Engineer: This site on Stage V sporulation protein G, from Lachnospiraceae, mixes exposed nonpolar side chains with charges of both signs. How does a 64-residue minibinder cover the greasy parts while accommodating the charged ones?

The target sequence is: MKENNAMNTDNTGSMDIKVTVTPMQNQEGCLKANASFILNGAFKVTGIRIGISQKGNVFVSMPDYKTGRLDDAGKDIYQDIAYPVTRQFRQELYDAVVKEFNSVVEWEEKKI

The starting binder is: SLEEPFFIFYQYKIKTKEDLKEVIKNYEELLFPAMLDKAKEWLKNFKEVQKELVKKYGDEFKEN

Predicted starting complex, target first:
């Protein structure tokens, strides 16, 4: 993927995604980082969360909100605030977030 | 729409209810409530979701 070569990339029908990942200060839990992205240099989404399961799988959550509605068990229902609506963009966004997360994690490991 | 369950099932190689229950456990531990709510609904309708994914995207979603 030639993600960071934007000047050499065909921009017709594609979107530029600039991701920032901020590691959690406390790394003891499953939640490892927050993330944000800027779309086409013009629109920013914050509140993305990145976690790692005990088996090492990476999980990404879009920002969500509490709807004020309750499910059948009386628990609050949540919905995403901002999210991809196409398969292509969902894959592109996930890949960009994980790539940046992995880059930050490798840098932190090398500091030792 | 099937694009989000497709993405999640493909990403975590979900082929059985037990696979999805493991993903649900992870959403619970991570406190990802919107994902947890969606994944629980997919579990409730697992056969229908899996059938539609196989129909639209192919056999890689079949239970083996």
């Amino acid at each position: 993927m030639k993600e960071n070569n934007a000047m050499n990339t065909d921009n017709t029908g594609s979107m530029d995604i600039k991701v920032t990942v901020t590691p959690m200060q406390n790394q003891e839990g499953c939640l490892k980082a927050n993330a944000s992205f800027i779309l086409n240099g013009a629109f920013k989404v914050t509140g993305i969360r990145i976690g790692i399961s005990q088996k090492g799988n990476v999980f990404v959550s879009m920002p969500d909100y509490k709807t004020g509605r309750l499910d059948d068990a009386g628990k609050d229902i949540y919905q995403d605030i901002a999210y991809p609506v196409t398969r292509q963009f969902r894959q592109e966004l996930y890949d960009a977030v994980v790539k940046e997360f992995n880059s930050v994690v490798e840098w932190e490991e090398k500091k030792i | 729409s099937l694009e989000e369950p497709f993405f999640i099932f493909y990403q975590y190689k979900i082929k059985t209810k037990e696979d999805l229950k493991e993903v649900i456990k992870n959403y619970e531990e991570l406190l990802f409530p919107a994902m947890l709510d969606k994944a629980k609904e997919w579990l409730k309708n697992f056969k229908e979701v899996q059938k539609e994914l196989v129909k639209k995207y192919g056999d890689e979603f079949k239970e083996n």

Analyst: The binder sets three helices and a connecting loop against the target's strands and a neighboring helix. All structures and binding effects here are computed estimates, with no experimental test behind them. Each trial is compared with the template, meaning the best design so far.

Engineer: Does F6K/Y27F compromise predicted binding relative to the starting template?

Analyst: Yes, severely. In the template, Phe6 on helix 1 rests against target Arg87, and Tyr27 on helix 2 against target Phe59. The variant has no reliably modeled binding position. Lysine may be repelled by the arginine, and the tyrosine hydroxyl may matter, but the two effects cannot be separated.

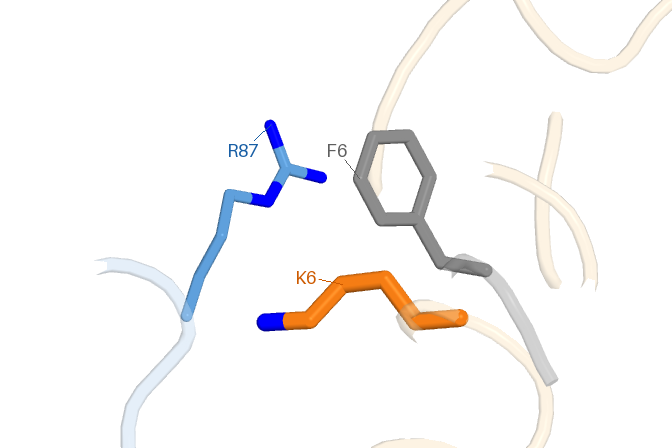
F6K near target Arg87, with the old side chain gray, the new one orange and the target's residues blue. Throughout, dashed lines are the polar contacts of just the one model drawn; a bond that most other predictions lack is treated as absent in the text.

Engineer: Would F32Y help or hurt the interaction?

Analyst: It is predicted to hurt. Phe32, in the binder's loop, nestles among target Leu31, Arg49, Phe59, Val60 and Ser61. Tyrosine instead lies against target Ser61, Met62, Asp64 and Asp80, hydrogen bonding to Asp80. The hydroxyl seems to draw the ring toward polar partners at the expense of nonpolar packing.

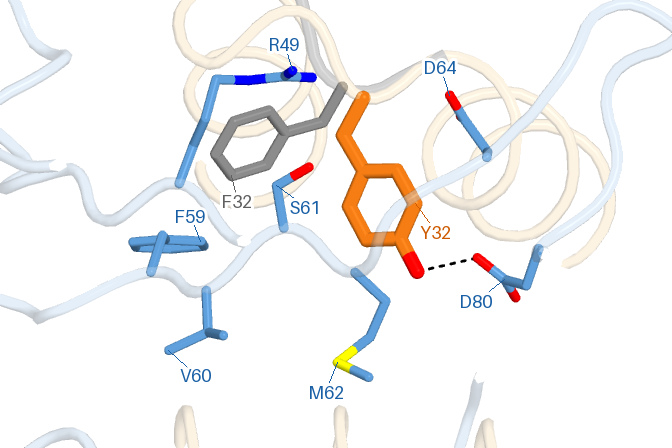
F32Y with target Arg49, Phe59, Val60, Ser61, Met62, Asp64 and Asp80.

Engineer: Is modeled binding preserved, improved or reduced following L31G?

Analyst: Greatly improved, by prediction, and L31G enters the template. This binder loop residue hydrogen bonds to target Arg49 through its backbone both before and after, so the contacts do not explain the gain. Glycine may let the loop turn with less strain.

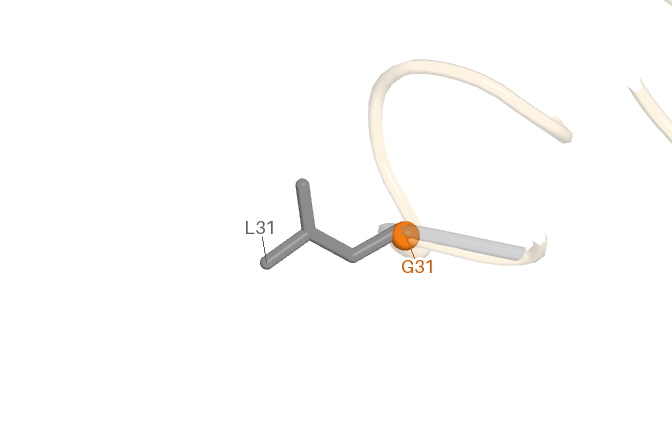
L31G, with no target residue close enough to be drawn.

Engineer: Is the F7E/N26D variant predicted to bind less well than the template?

Analyst: Yes, far weaker binding is predicted. Phe7 on helix 1 covers target Arg90, Gln91 and Tyr94, while Asn26 on helix 2 meets target Phe59. With both made acidic, no dependable complex emerges. Burying charge against aromatic rings is probably costly, though either edit could be responsible.

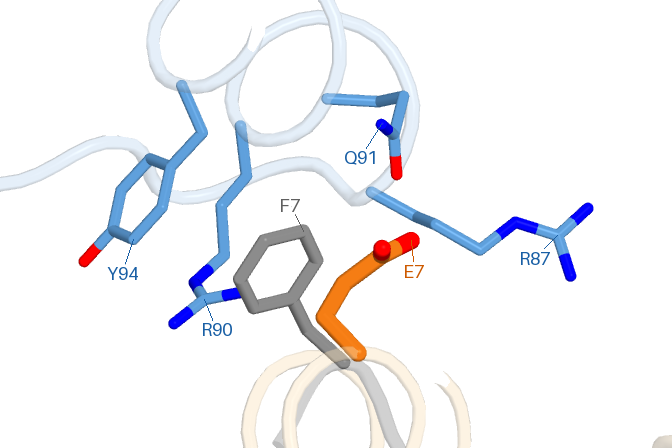
F7E with target Arg87, Arg90, Gln91 and Tyr94.

Engineer: Would Y27M be a step backward for this binder?

Analyst: Yes, modeled binding worsens sharply. Methionine still reaches target Phe59 from helix 2, but binder Gln11 and Asp37 lose their hydrogen bonds to target Tyr94 and Tyr78, and binder Phe32 loses touch with target Val60. The rigid tyrosine may brace the interface in a way a flexible chain cannot.

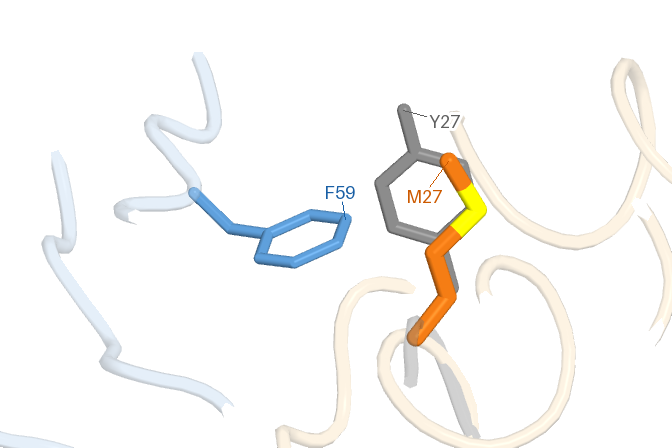
Y27M beside target Phe59.

Engineer: Does Y57E compromise computed binding?

Analyst: No, it is predicted to roughly match the template, which stays unchanged. Tyr57 on helix 3 leans on target Arg87. Glutamate forms a salt bridge with that arginine instead, and binder Glu3 gains one too. The charge pairing may simply offset the lost ring contact.

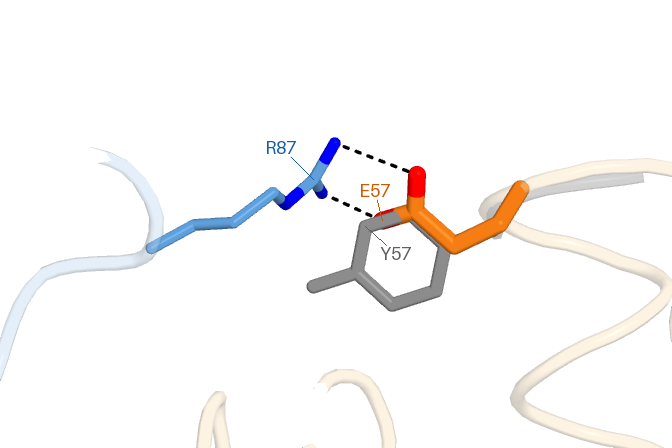
Y57E beside target Arg87.

Engineer: Would Y12L help or hurt?

Analyst: Neither, really, in the predictions, so Tyr12 stays. From helix 1, the tyrosine touches target Phe59 and hydrogen bonds to the backbone of target Val58. Leucine keeps only the packing, and binder Gln11 loses its bond to target Tyr94. Nonpolar contact appears sufficient in this template.

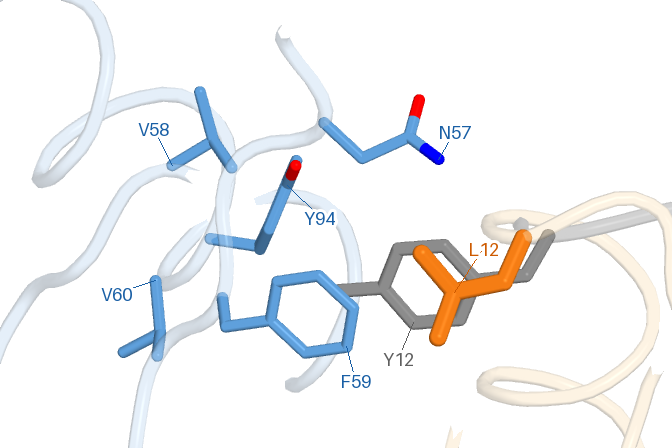
Y12L with target Asn57, Val58, Phe59, Val60 and Tyr94.

Engineer: Following Y12I/F32W, is modeled binding preserved, improved or reduced?

Analyst: Predicted binding is greatly reduced. Binder Tyr12 and Phe32 both meet target Phe59 in the template, but the variant cannot be placed with confidence. Tryptophan may be too bulky for the loop's niche, or branched isoleucine may suit helix 1 poorly. Neither edit is isolated.

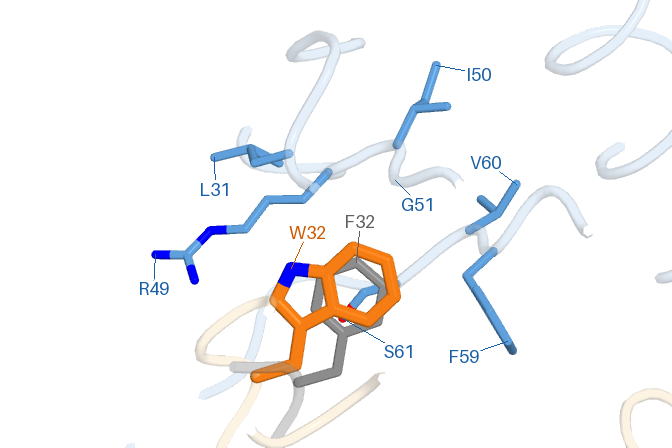
F32W among target Leu31, Arg49, Phe59, Val60 and Ser61.

Engineer: Would the E4Q/F32D variant be predicted to bind less well than the template?

Analyst: Yes, much weaker binding is expected. On helix 1, Gln4 removes a like charge near target Asp80 but gives up the salt bridge to target Arg90. In the loop, Asp32 trades the ring's broad packing for contact and a hydrogen bond with target Ser61, bringing negative charge near target Asp64 and Asp80. Both edits could contribute.

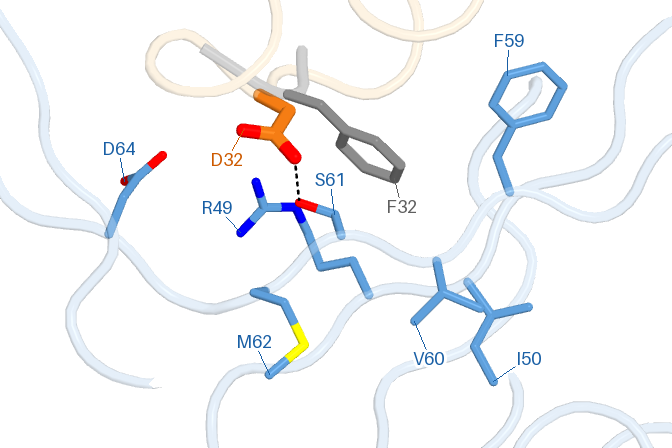
F32D with target Arg49, Phe59, Val60, Ser61 and Asp64.

Engineer: Would F6A set the binder back?

Analyst: No, it is a predicted step forward, and F6A joins L31G in the template. Alanine on helix 1 still touches target Arg87, which gains a backbone hydrogen bond with binder Glu3 and a salt bridge with binder Glu60. Binder Gln11 switches its hydrogen bond from target Tyr94 to Gln91, while binder Asp37 loses its bond to target Tyr78. The smaller side chain plausibly lets the helix settle better.

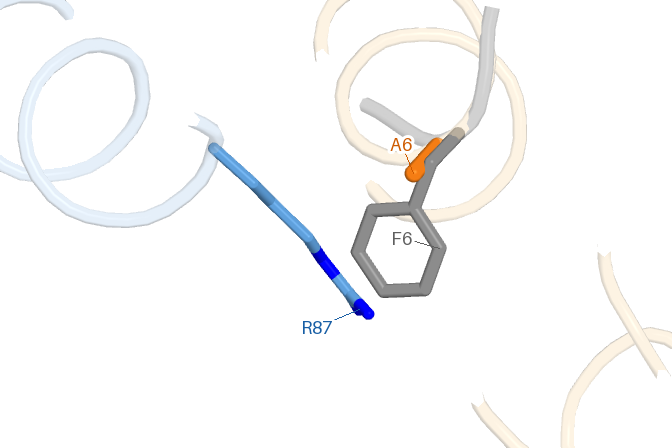
F6A beside target Arg87.

Engineer: Does K38I compromise predicted binding relative to this template?

Analyst: Yes, computed binding weakens. Lys38 on helix 3 forms a salt bridge with target Asp80, whereas isoleucine makes no lasting target contact. That suggests the positive charge is useful beside this acidic part of the site.

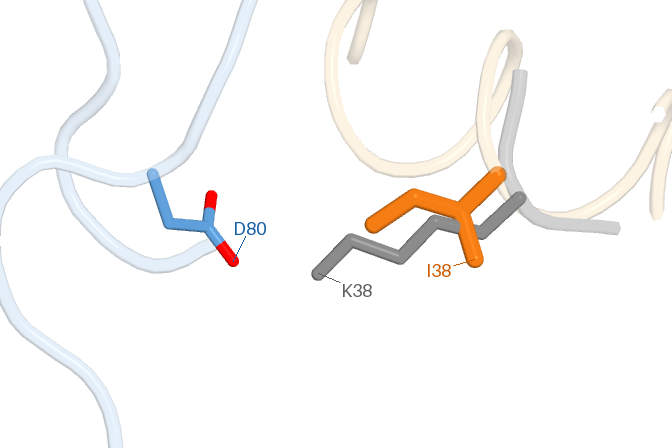
K38I near target Asp80.

Engineer: Would A6D/E29W help or hurt the interaction?

Analyst: Hurt, and badly, according to the prediction. Asp6 keeps the contact with target Arg87 and adds a salt bridge to Arg90. On helix 2, Glu29 only grazes target Cys30, while tryptophan lies against Cys30 and Gln54. However, binder Glu3 loses its hold on target Thr86 and the Arg87 backbone. The added contacts may displace better ones, though which edit does the harm is unresolved.

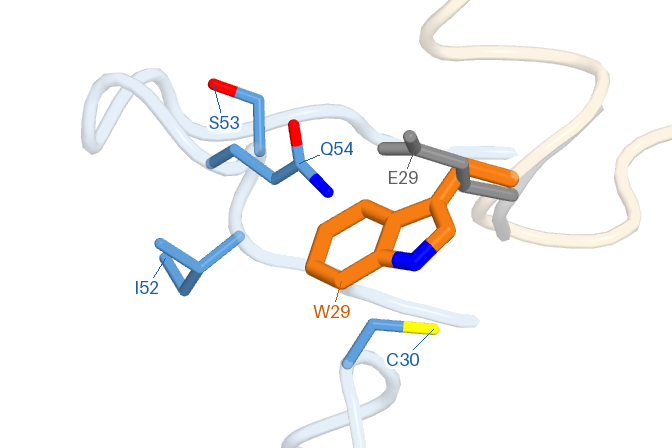
E29W with target Cys30, Ile52, Ser53 and Gln54.

Engineer: Does F7Q leave predicted binding preserved, improved or reduced?

Analyst: Strongly reduced, as modeled. Phe7 spans Arg90, Gln91 and Tyr94 on the target's helix, but glutamine reaches only Arg90. Binder Glu3 also slips off target Val85 and Thr86, and binder Glu4 loses its salt bridge to target Arg90. The broad nonpolar ring likely anchors this end of helix 1.

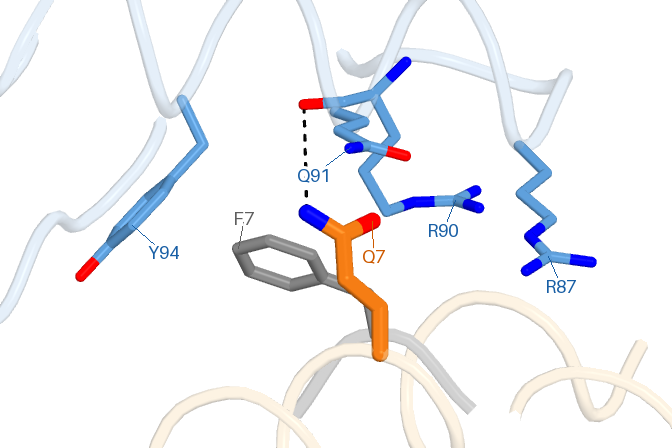
F7Q with target Arg87, Arg90, Gln91 and Tyr94.

Engineer: Is weaker binding expected from E3Y/Y12L?

Analyst: Yes, weaker binding is predicted. Near the start of helix 1, Glu3 touches target Val85 and Thr86 and hydrogen bonds to the Arg87 backbone, while tyrosine retains only Val85. Leu12 keeps target Phe59 but loses Asn57 and the Val58 backbone bond. Y12L alone is neutral on an earlier template, which casts suspicion on E3Y without settling the matter.

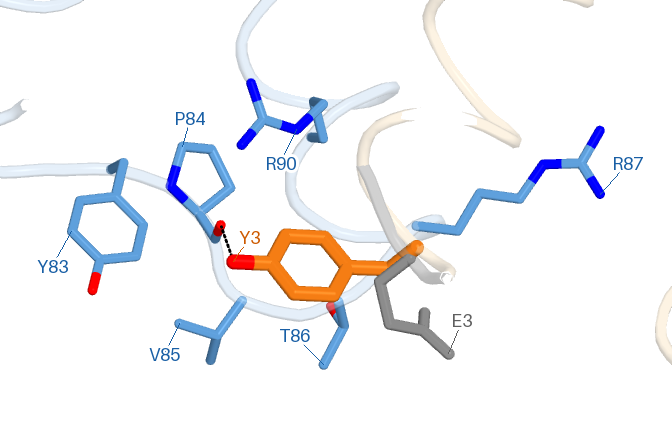
E3Y with target Val85, Thr86, Arg87 and Arg90.

Engineer: Would F32D alone be a step backward?

Analyst: Yes, a large one in predicted binding. Aspartate again hydrogen bonds to target Ser61, abandons the ring's contacts with target Leu31, Arg49, Phe59 and Val60, and sits near target Asp64 and Asp80. This loop edit is therefore harmful without E4Q, probably through lost packing and charge repulsion together.

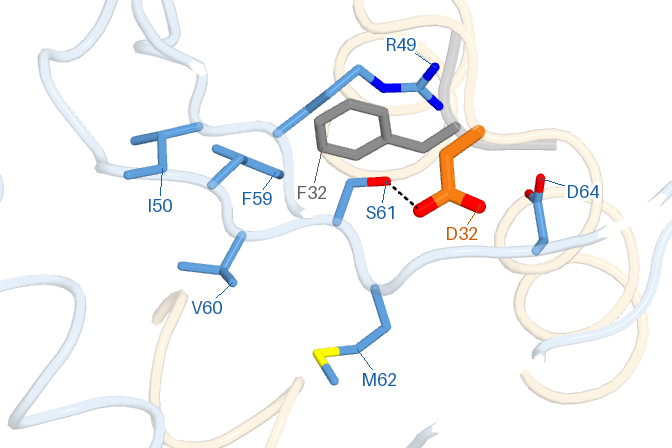
F32D beside target Arg49, Phe59, Ser61, Met62 and Asp64.

Engineer: Does Q11K/K38A compromise modeled binding?

Analyst: Yes, the predicted loss is large. Gln11 on helix 1 hydrogen bonds to target Gln91 and rests on Tyr94, whereas lysine merely brushes target Asp95. Ala38 gives up the salt bridge to target Asp80. That echoes K38I, although each edit's share of the loss is unknown.

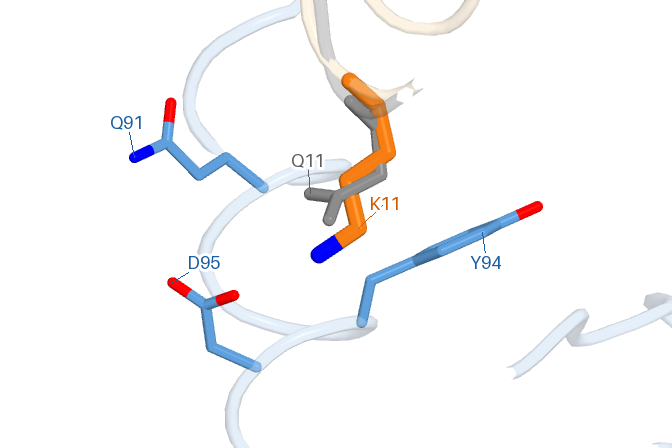
Q11K with target Gln91, Tyr94 and Asp95.

Engineer: Would Y12F help or hurt?

Analyst: It is expected to hurt. Phenylalanine keeps the contact with target Phe59 but loses Asn57 and the hydrogen bond to the Val58 backbone. Binder Glu3 and Tyr57 also lose packing against target Val85 and Arg87, respectively. The hydroxyl seems useful here, yet Y12L drops the same bond at no evident cost on an earlier template, so its value may depend on context.

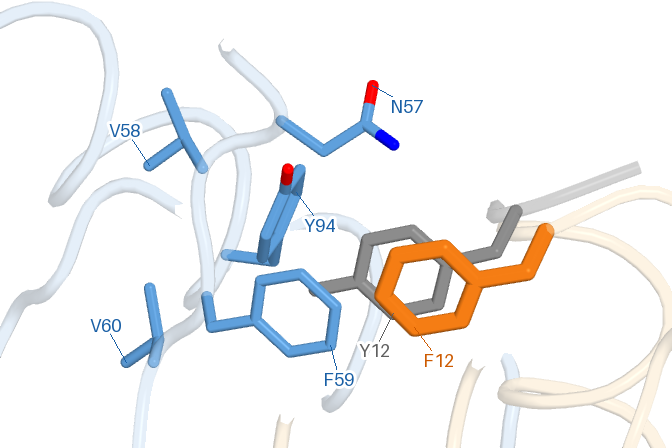
Y12F with target Asn57, Val58, Phe59, Val60 and Tyr94.

Engineer: Is computed binding preserved, improved or reduced following E3D/D37N?

Analyst: Improved, in the prediction, and both edits enter the template. Asp3 lacks glutamate's bond to the target Arg87 backbone, but fits against Val85, Thr86, Arg87 and Arg90, forming a salt bridge with Arg90. On helix 3, Asp37 hardly reaches target Ile77 and Tyr78, whereas asparagine rests on Ile77 and hydrogen bonds to the backbones of Asp76 and Tyr78. An amide can donate hydrogen bonds as well as accept them, which may suit this acidic stretch, but neither edit can be credited alone.

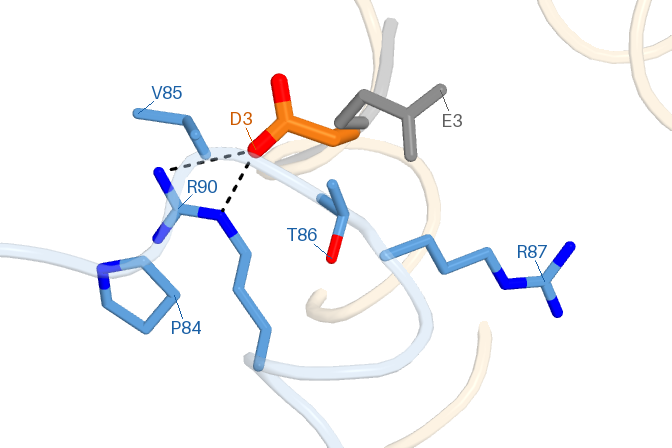
E3D with target Pro84, Val85, Thr86, Arg87 and Arg90.

Engineer: Is the K44H variant predicted to bind less well than the template?

Analyst: No, comparable binding is expected, and the template keeps Lys44. This helix 3 lysine pairs with Asp72 in a target loop, while histidine finds no steady partner. The salt bridge apparently adds little, perhaps because water competes for both charges.

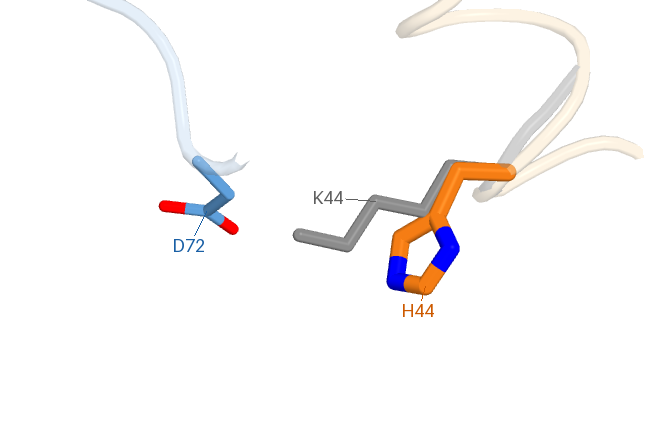
K44H near target Asp72.

Engineer: Which design ranks best overall?

Analyst: The one carrying E3D/F6A/L31G/D37N. Its predicted binding is far better than the starting binder's, and its interface is modeled with confidence.

Its sequence is: SLDEPAFIFYQYKIKTKEDLKEVIKNYEELGFPAMLNKAKEWLKNFKEVQKELVKKYGDEFKEN

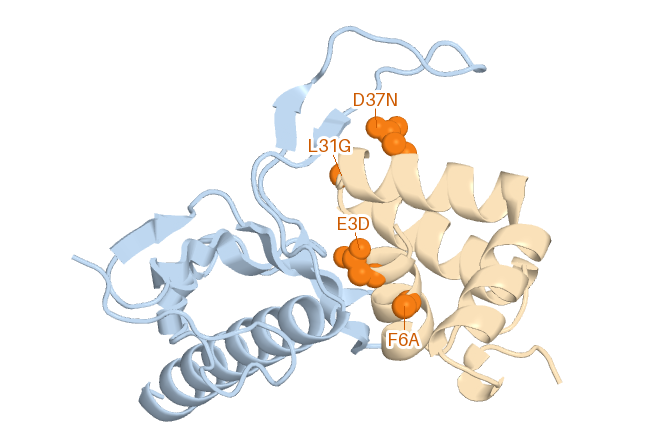
The whole final complex, with the target pale blue, the binder pale orange and the side chains that differ from the start as orange spheres.

Engineer: What does this target want from a binder?

Analyst: The predictions favor two phenylalanine anchors on the binder: Phe7 against the target's helix at Arg90, Gln91 and Tyr94, and Phe32 against its strands around Arg49 and Phe59. Binder Tyr27 and Tyr12 also gather around target Phe59, with leucine tolerated at position 12 in one template. Small residues are favored beside the anchors, alanine at 6 and glycine at 31.

Around that core, the favored design pairs binder Asp3 and Glu4 with target Arg90, and binder Lys38 with target Asp80. Neutral amides at binder positions 11 and 37 supply hydrogen bonds, though the evidence for positions 3, 4, 11 and 37 comes from paired edits. Positions 44 and 57 appear more forgiving.

The predictions argue against making either anchor polar or charged, even by adding a hydroxyl at position 32. They also disfavor trading the ring at 27 for methionine and removing the positive charge at 38.